# Mutations in an antibody Fv modelled against sigma-70 region 2

The target was sigma-70 region 2 from Sphingobacterium spiritivorum, part of a bacterial transcription initiation factor. The site lay mostly on helices, with a few loop residues alongside.

Target sequence: MPKETDYNTLSDQQLMILIGQDDYAGFTALYLRHIQELIQYARRLHTDEEESNDFVQEVFASLWMRRHELNLDTPLAWLYMSVRKQMLHSLRKTKKQRQIH

Starting Fv: VH: QVQLVQSGAEVKKPGASVKVSCRASGYTLADHDLHWVRQAPGQGLEWMGWSHAKYNVTNYTQKFQGRVTLTTDTSINTAYMELSRLRPDDTAVYYCARLRLYGKFSLYLDPWGQGTLVTVSS VL: QSVLTQPPSASGSPGQSVTISCTGTSNDVDYFKFLSWYQHHPGKAPKLMIYEVSKRASGVPDRFSGSKSGNTASLTVSGLQAEDEADYYCNSLAGPLTLVFGGGTKLTVL

A model of the two together, with the target as the first chain:
């Protein structure tokens, strides 16, 4: 049977503690648990499906790369806010392009 | 015994598509990452991407985005890799492999399928 | 592009020891903790030999050992035997959720 069963019983906070200790299996569990809901959230904010998936991937990559500096009380809230931040940066770039025209 | 068995060799023309199957036995394929790796003649192993069917997740290297589709039929415990717009340099042996993860740093591919030779020639 | 660099070839006589290197970049040394080694005989599936830098896979003889120092991992094959003649690949994370293989080393038993 797959090992995700043990990680599936852990809270997001518990997973973040393990991730901060370089537990890649913990990171994978967090990713799989939330990826589809974050993609759906990004798609509701942004019309380009491929770009929305890329934003979510970049957010998870950032979480892993910054795992030693992040102290997250609410990891899921951070993930949603980070997706929104990526989307706002994209919208500002598009608005600037329209103003030039 | 945990085992991955792949479909047989294929000969294709440039511009066509190929669909390689990978059937798992001894475990539930949908519960694990399944990775795809290829080896062109005279070359090393090249990682292509992975899928996790339970969560409906796929990930590919940039090189293969737009040309690779990874799917899974969970009712027959079988995964598929489809490569489109084939070129002669896609000639390679294609492998599927299960990713194993333990604790912090134990990450490896085991088992591997036996490989599927795809030849692309005019 | 994340790169694992291996010598293209290595050789030794029966009974000798050979060390194959695998050198990564310093961008994220944490990924190098996930390094594994695969043996590949032509016409067969690759076989897991070493994982987590130095842990031997089940059924692998103890004459195969792995280690690392800084950004360089090493596979050492001692007591070299004819059946050790194969291609050897290191593999690690290239980033979160992605893998990379080294270019491979052809080991020849003289």
């Amino acid at each position: 049977m797959p090992k995700e069963t043990d990680y599936n019983t852990l809270s997001d906070q518990q997973l973040m503690i393990l991730i901060g200790q370089d537990d890649y299996a913990g990171f994978t569990a967090l990713y799989l648990r939330h990826i589809q809901e974050l993609i759906q959230y990004a798609r509701r904010l942004h019309t380009d499906e491929e770009e929305s998936n890329d934003f979510v991937q970049e957010v998870f990559a950032s979480l892993w790369m910054r795992r030693h500096e992040l102290n997250l009380d609410t990891p899921l809230a951070w993930l949603y806010m980070s997706v929104r931040k990526q989307m706002l940066h994209s919208l500002r770039k598009t608005k600037k392009q329209r103003q030039i025209h | 015994q945990v085992q991955l068995v792949q479909s047989g060799a294929e000969v294709k023309k440039p511009g066509a598509s190929v669909k390689v199957s990978c059937r798992a036995s001894g475990y539930t394929l949908a519960d694990h990452d399944l990775h795809w790796v290829r080896q062109a003649p005279g070359q090393g192993l090249e990682w292509m991407g992975w899928s996790h069917a339970k969560y409906n997740v796929t990930n590919y290297t940039q090189k293969f985005q737009g040309r690779v589709t990874l799917t899974t039929d969970t009712s027959i415990n079988t995964a598929y890799m489809e490569l489109s717009r084939l070129r002669p340099d896609d000639t390679a042996v294609y492998y599927c492999a299960r990713l194993r993860l333990y604790g912090k740093f134990s990450l490896y591919l085991d088992p591997w399928g036996q490989g599927t030779l795809v030849t692309v020639s005019s | 592009q994340s790169v694992l660099t291996q010598p293209p070839s290595a050789s030794g006589s029966p009974g000798q020891s050979v060390t194959i290197s695998c050198t990564g970049t310093s961008n994220d040394v944490d990924y190098f903790k996930f390094l594994s080694w695969y043996q590949h005989h032509p016409g067969k599936a690759p076989k897991l030999m070493i994982y987590e830098v130095s842990k031997r896979a089940s059924g692998v003889p103890d004459r195969f050992s792995g280690s690392k120092s800084g950004n360089t991992a090493s596979l050492t094959v001692s007591g070299l035997q004819a059946e050790d003649e194969a291609d050897y690949y290191c593999n690690s994370l290239a980033g979160p959720l992605t893998l990379v293989f080294g270019g491979g080393t052809k080991l020849t038993v003289l």

Numbering is sequential along each chain, and antibody residues are labelled heavy or light. In the starting model, heavy CDR-H2 met target L32 and Q36, heavy CDR-H3 lay along the target from Q21 to T28, and the light chain reached target Y24, F27, Y31 and the helix bearing W64. Every structure described here was computed rather than measured, as was every gain, loss or lack of change.

Candidate 1. Light L97→E placed a carboxylate in CDR-L3, where leucine had rested against target F27 and Y31 and made a backbone hydrogen bond to Y24. The modelled interaction became much weaker, and the starting design remained the running best. No reliable pose was obtained, but burying a charge among aromatic rings was a likely cost.

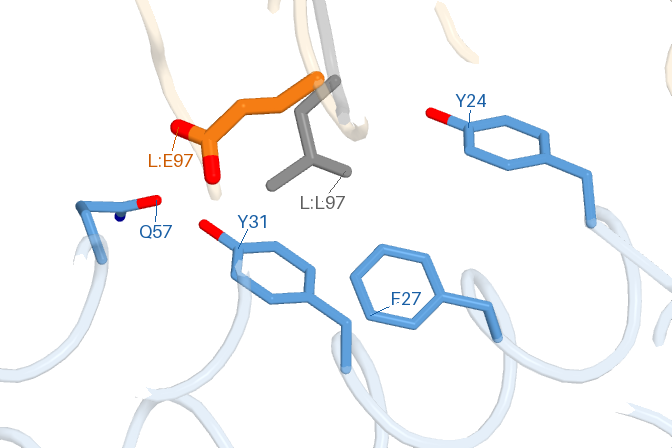
Light L97→E is shown near target Y24, F27, Y31 and Q57, with the old side chain gray, the new one orange and target residues blue. Throughout, dashed lines are the polar contacts of just the one model drawn; the discussion ignores those that don't recur across predictions.

Candidate 2. Heavy L101→Y/light P96→F introduced two aromatic rings. The leucine had contacted target Y24, A25 and T28, and the proline target F27, A61 and W64. The pair greatly weakened the modelled interaction and was discarded. The Fv could not be placed with confidence; either ring may have been too large for a closely fitted position.

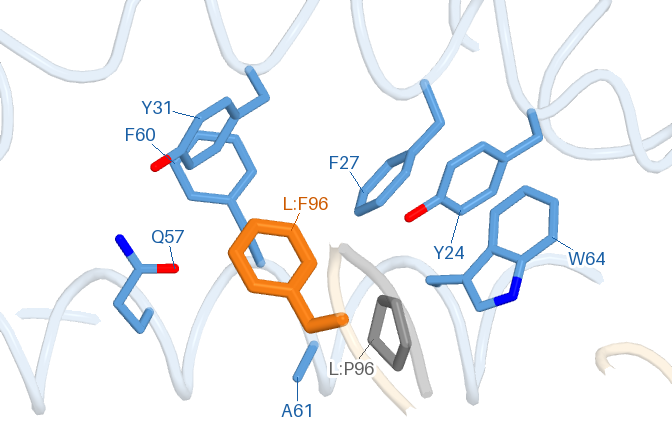
Light P96→F is shown among target Y24, F27, Y31, F60, A61 and W64.

Candidate 3. Heavy L34→M/K54→Y changed a CDR-H1 leucine with no consistent target contact and a CDR-H2 lysine that grazed target N8. The modelled interaction grew stronger, and this became the running best. Heavy Y54 lay against target N8 and hydrogen-bonded to it, while heavy M34 made no lasting contact. The pose shifted: heavy W50 reached target L32, heavy V57 reached target I35, and light D30 hydrogen-bonded to target W64, while light P96 lost target W64 and light L97 lost target F27. The tyrosine, offering both a ring and a hydroxyl, was the more plausible contributor, although neither mutation was tested alone.

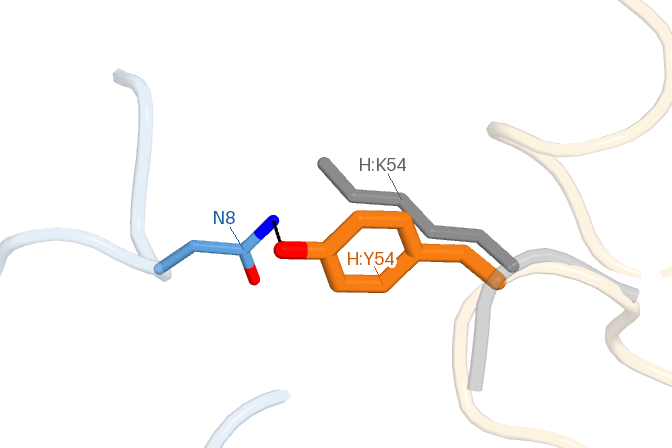
Heavy K54→Y is shown beside target N8.

Candidate 4. Heavy L101→F/Y102→Q altered adjacent CDR-H3 residues, of which the leucine touched target Y24, A25 and T28 and the tyrosine had no regular partner. The result was a much weaker modelled interaction, and both mutations were dropped. No dependable pose emerged. Together with candidate 2, this suggested little room for a ring at heavy 101, though a second mutation confounded each case.

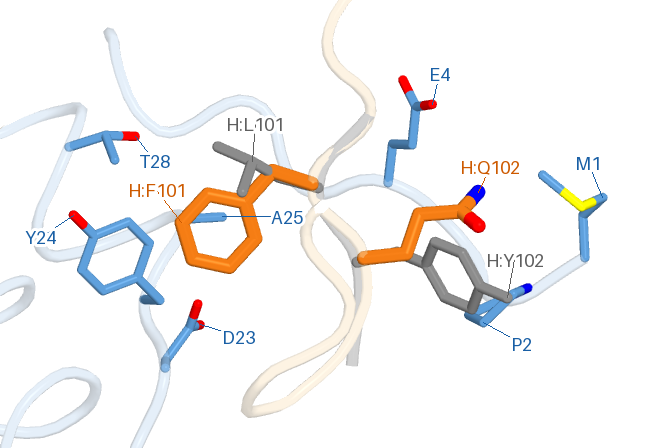
Heavy L101→F/Y102→Q is shown with target P2, E4, Y24, A25 and T28.

Candidate 5. Light F32→L removed a CDR-L1 ring that made no persistent target contact. The modelled interaction weakened, so phenylalanine was retained. The leucine also stayed off the target, but light D30 lost target W64 and M65, heavy V57 exchanged target I35 for Y31, and heavy K104 gained target Q21 and D23. The ring may have supported the loop's shape.

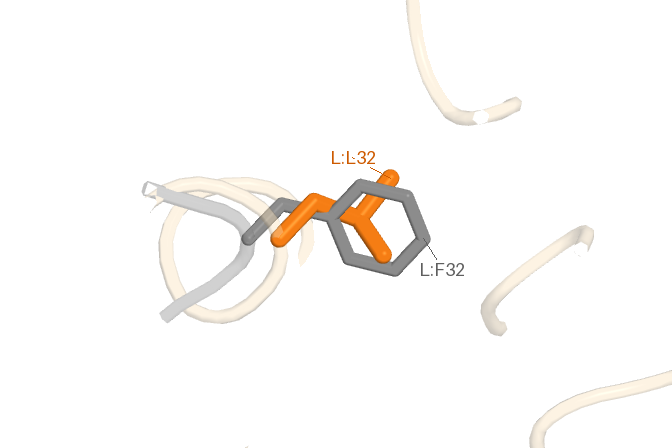
Light F32→L is shown, with no target residue close enough to draw.

Candidate 6. Heavy K104→Y replaced a CDR-H3 lysine lying against target D22. The modelled interaction was far weaker, and the running best was unchanged. Without a trustworthy pose the cause was uncertain, but a bulky, rigid ring may have fitted poorly beside this acidic target loop.

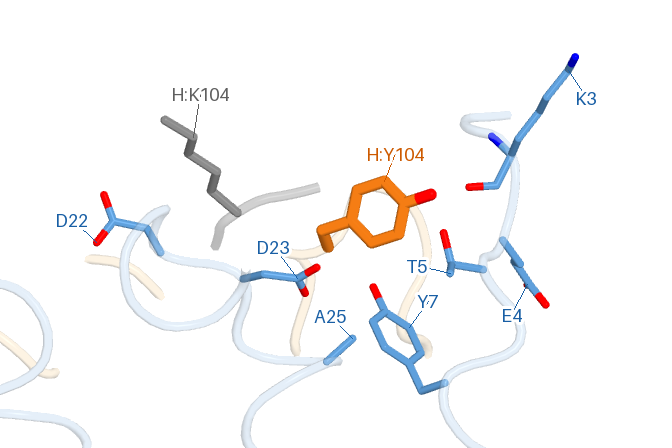
Heavy K104→Y is shown near target E4, T5, Y7, D22 and D23.

Candidate 7. Light D28→V put a branched hydrophobic residue at a CDR-L1 position that had no stable target contact in the running best. This made the modelled interaction much weaker and was not kept. Valine found no partner either. Elsewhere, contacts with target D22, I35 and W64 were lost, and others formed with target E4, Y31 and Q57. An indirect effect through loop conformation seemed plausible.

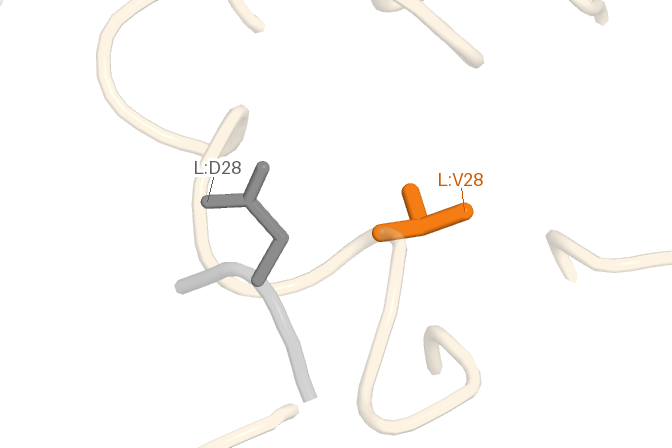
Light D28→V is shown without target residues, none being nearby.

Candidate 8. Light L93→I/L97→N changed two CDR-L3 leucines. The first touched target Y24; the second contacted target T28, Y31 and L32 and made a backbone hydrogen bond to Y24. The modelled interaction weakened sharply, and both leucines stayed. The pose was unresolved. As in candidate 1, a polar residue at light 97 probably suited this patch poorly, although altered branching at light 93 could also have mattered.

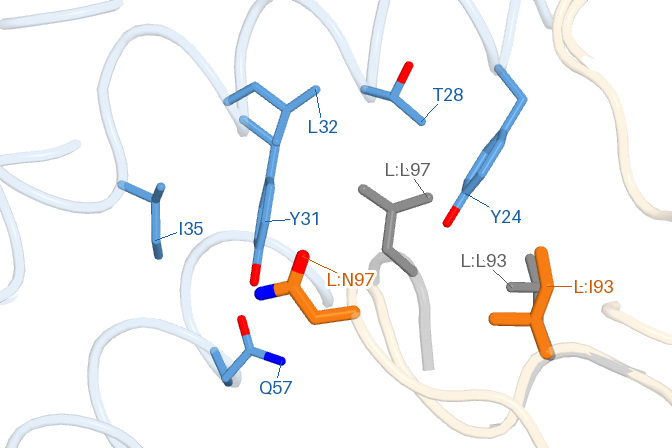
Light L93→I/L97→N is shown with target Y24, T28, Y31 and L32.

Candidate 9. Light T98→I exchanged a CDR-L3 threonine in marginal contact with target Q57 for a larger, nonpolar residue. A stronger modelled interaction followed, and the mutation joined the running best. Isoleucine likewise only brushed target Q57, so the contacts did not explain the gain.

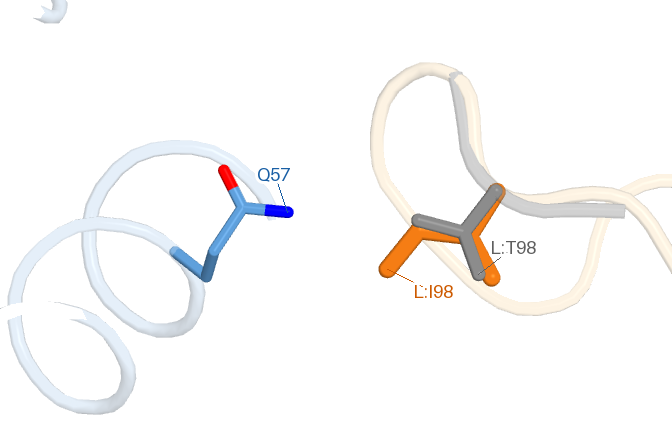
Light T98→I is shown beside target Q57.

Candidate 10. Heavy F105→E/light L93→F changed residues that lay against target D22 and Y24, respectively. The modelled interaction became far weaker, and the pair was set aside. No convincing pose was found. Glutamate may have been repelled by target D22, or phenylalanine may have crowded target Y24; the two effects could not be separated.

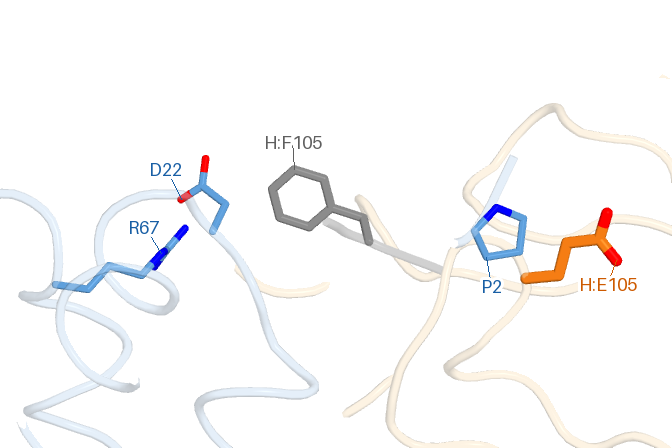
Heavy F105→E is shown with target P2, D22 and R67.

Candidate 11. Light V29→P constrained the CDR-L1 backbone at a position without sustained target contact. The modelled interaction was about the same, and valine was retained. Proline made no steady contact either. Heavy Y102 lost target P2, light Y31 lost target M65, and light D30 lost its hydrogen bond to target W64, suggesting that these contacts contributed little.

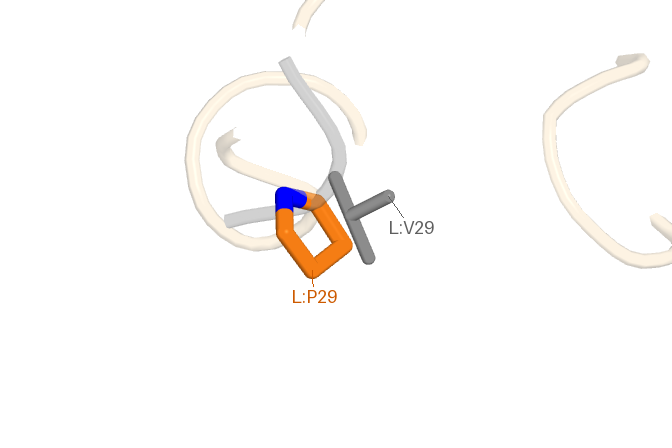
Light V29→P is shown, with no target residue in drawing range.

Candidate 12. Heavy N56→Q lengthened a CDR-H2 amide that lightly touched target Q36. The strength of the modelled interaction hardly changed, and the running best stood. Heavy Q56 made a backbone hydrogen bond to target Q36, while heavy Y102 lost target P2. A bond involving backbone may have gained little from a longer side chain.

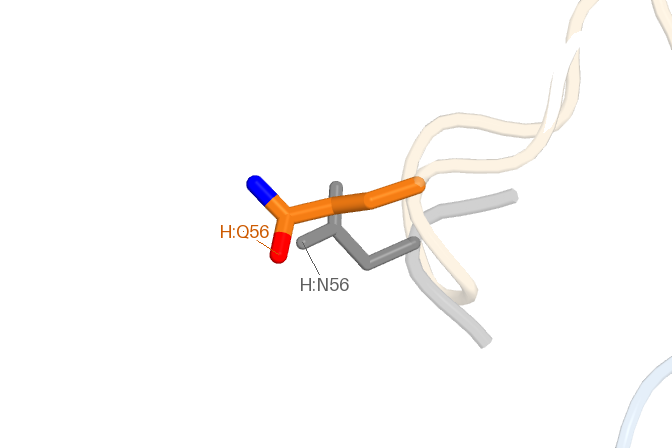
Heavy N56→Q is shown with no target residue drawn.

Candidate 13. Heavy Y55→D replaced a CDR-H2 tyrosine that hydrogen-bonded to target N8 and lay across target L32 and R33. The modelled interaction was much weaker, and tyrosine was kept. The complex had no well-defined pose. A short carboxylate probably could neither cover the target leucine nor span the distance to target N8.

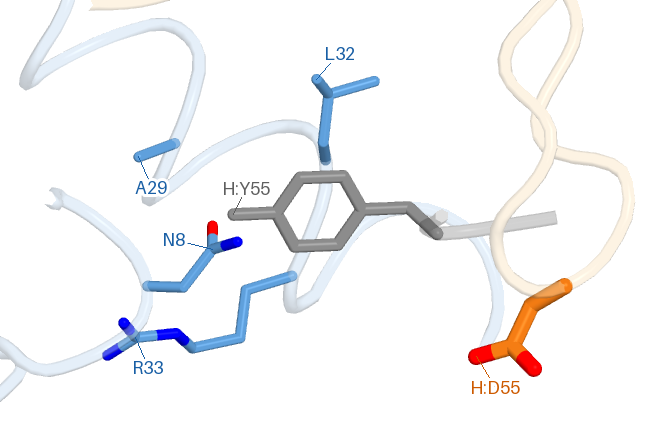
Heavy Y55→D is shown among target N8, A29, L32 and R33.

Candidate 14. Heavy D33→L removed a CDR-H1 charge at the edge of target L32. The modelled interaction strengthened, making this the running best. Leucine only skimmed target T28 and L32; elsewhere, heavy R100 formed a salt bridge with target E4, and light L97 lost target L32. Removing a carboxylate beside a hydrophobic surface may have lowered the cost of shedding water, or freed the arginine to pair with the target.

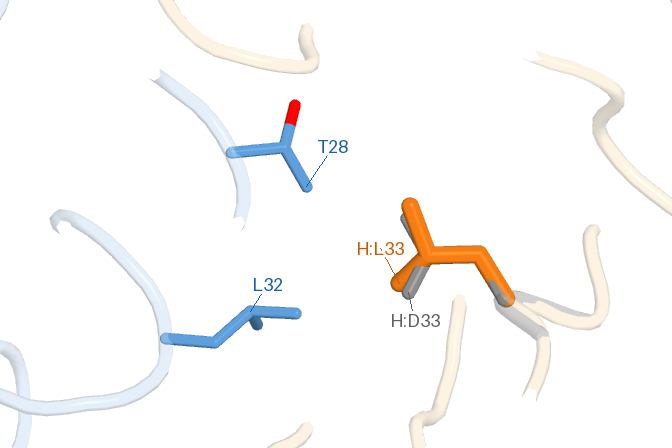
Heavy D33→L is shown next to target T28 and L32.

Candidate 15. Heavy W50→Y/V57→H changed a tryptophan resting on target Y31 and L32 and a valine contacting target L32, I35 and Q36. The pair gave a weaker modelled interaction and was not carried forward. Both new residues hydrogen-bonded to target Y31, and the histidine also bonded to target Q36 while touching I35. Neither retained target L32, however, and the salt bridge to target E4 and the backbone bond between light P96 and target Q57 disappeared. The new hydrogen bonds apparently did not repay these losses.

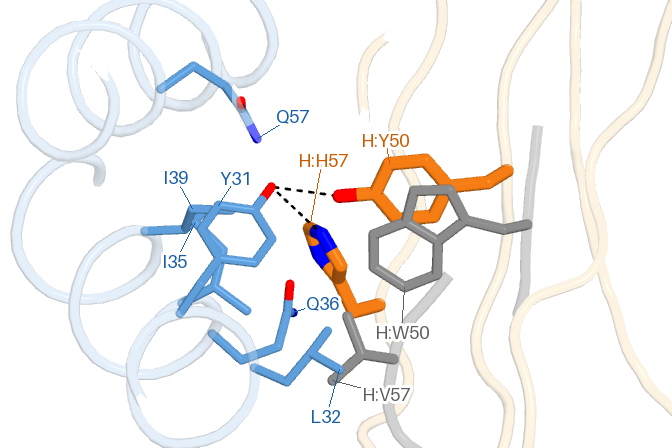
Heavy W50→Y/V57→H is shown with target Y31, L32, I35 and Q36.

Candidate 16. Light D30→S removed a carboxylate from a residue that formed a salt bridge with target R67, hydrogen-bonded to W64 and touched M65. The modelled interaction remained similar, and the mutation was not adopted. Serine kept only the contact with target M65. Heavy R100 lost its salt bridge, but light K33 no longer sat near the like-charged target R67, and that relief may have offset the losses.

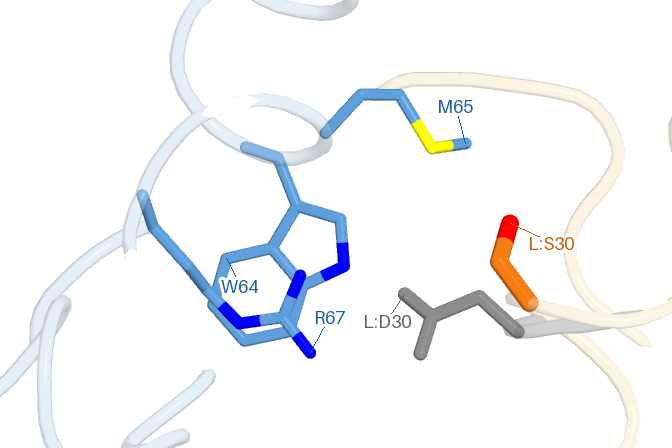
Light D30→S is shown beside target W64, M65 and R67.

Candidate 17. Heavy K104→S shortened and neutralized the residue against target D22. There was no appreciable change in the modelled interaction, and lysine remained. Serine preserved the contact, suggesting that the charge was dispensable and that candidate 6 had suffered from the ring's bulk.

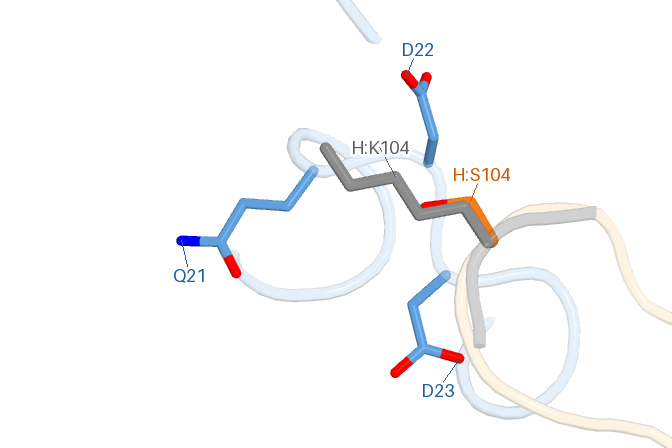
Heavy K104→S is shown with target Q21, D22 and D23.

Candidate 18. Heavy D31→Y added a ring at a CDR-H1 position lacking a steady target partner. The modelled interaction was essentially unchanged, as was the running best. The tyrosine reached target T5, and heavy H32 met target E4. These contacts near the target's N-terminus may have been too peripheral to help.

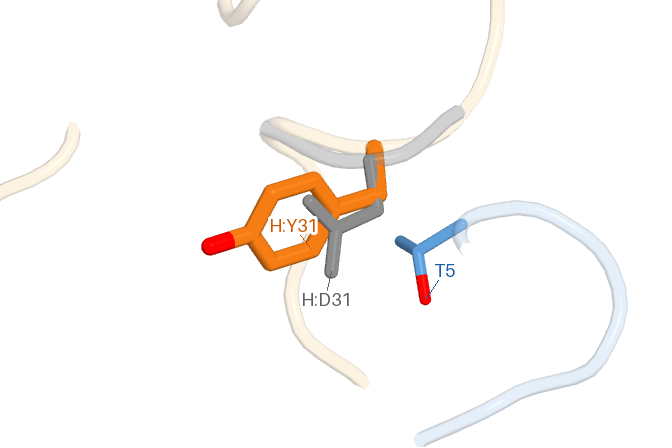
Heavy D31→Y is shown beside target T5.

The best design overall was candidate 14, carrying heavy D33→L/L34→M/K54→Y and light T98→I. Its modelled interaction was much stronger than that of the starting design, and its interface was predicted with confidence.

Final Fv: VH: QVQLVQSGAEVKKPGASVKVSCRASGYTLADHLMHWVRQAPGQGLEWMGWSHAYYNVTNYTQKFQGRVTLTTDTSINTAYMELSRLRPDDTAVYYCARLRLYGKFSLYLDPWGQGTLVTVSS VL: QSVLTQPPSASGSPGQSVTISCTGTSNDVDYFKFLSWYQHHPGKAPKLMIYEVSKRASGVPDRFSGSKSGNTASLTVSGLQAEDEADYYCNSLAGPLILVFGGGTKLTVL

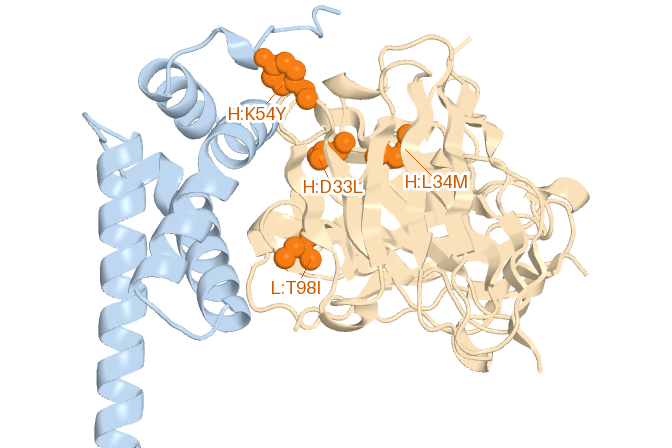
The final complex is shown with the target pale blue, the Fv pale orange and side chains that differ from the start as orange spheres.

The predictions favored a conserved hydrophobic core over target Y24, F27, T28, Y31 and L32. It was carried by aliphatic residues at heavy L101 and light L93, P96 and L97, by nonpolar cover of target L32 from heavy W50 and V57, and by heavy Y55, which combined ring packing with a hydrogen bond to target N8. Heavy L107 and light F34 also met target Y24 but were not varied. The favored changes lay around this core: leucine at heavy 33, isoleucine at light 98, and tyrosine at heavy 54 together with methionine at heavy 34. Serine could stand in for the charged residue at heavy 104 or light 30.

The predictions disfavored acidic residues at light 97 and heavy 55, tyrosine at heavy 104, and light D28→V or F32→L, although those last two positions made no steady target contact. Paired mutations also cautioned, less conclusively, against rings at heavy 101 and light 93 or 96, an acid facing target D22, and trading packing on target L32 for additional hydrogen bonds.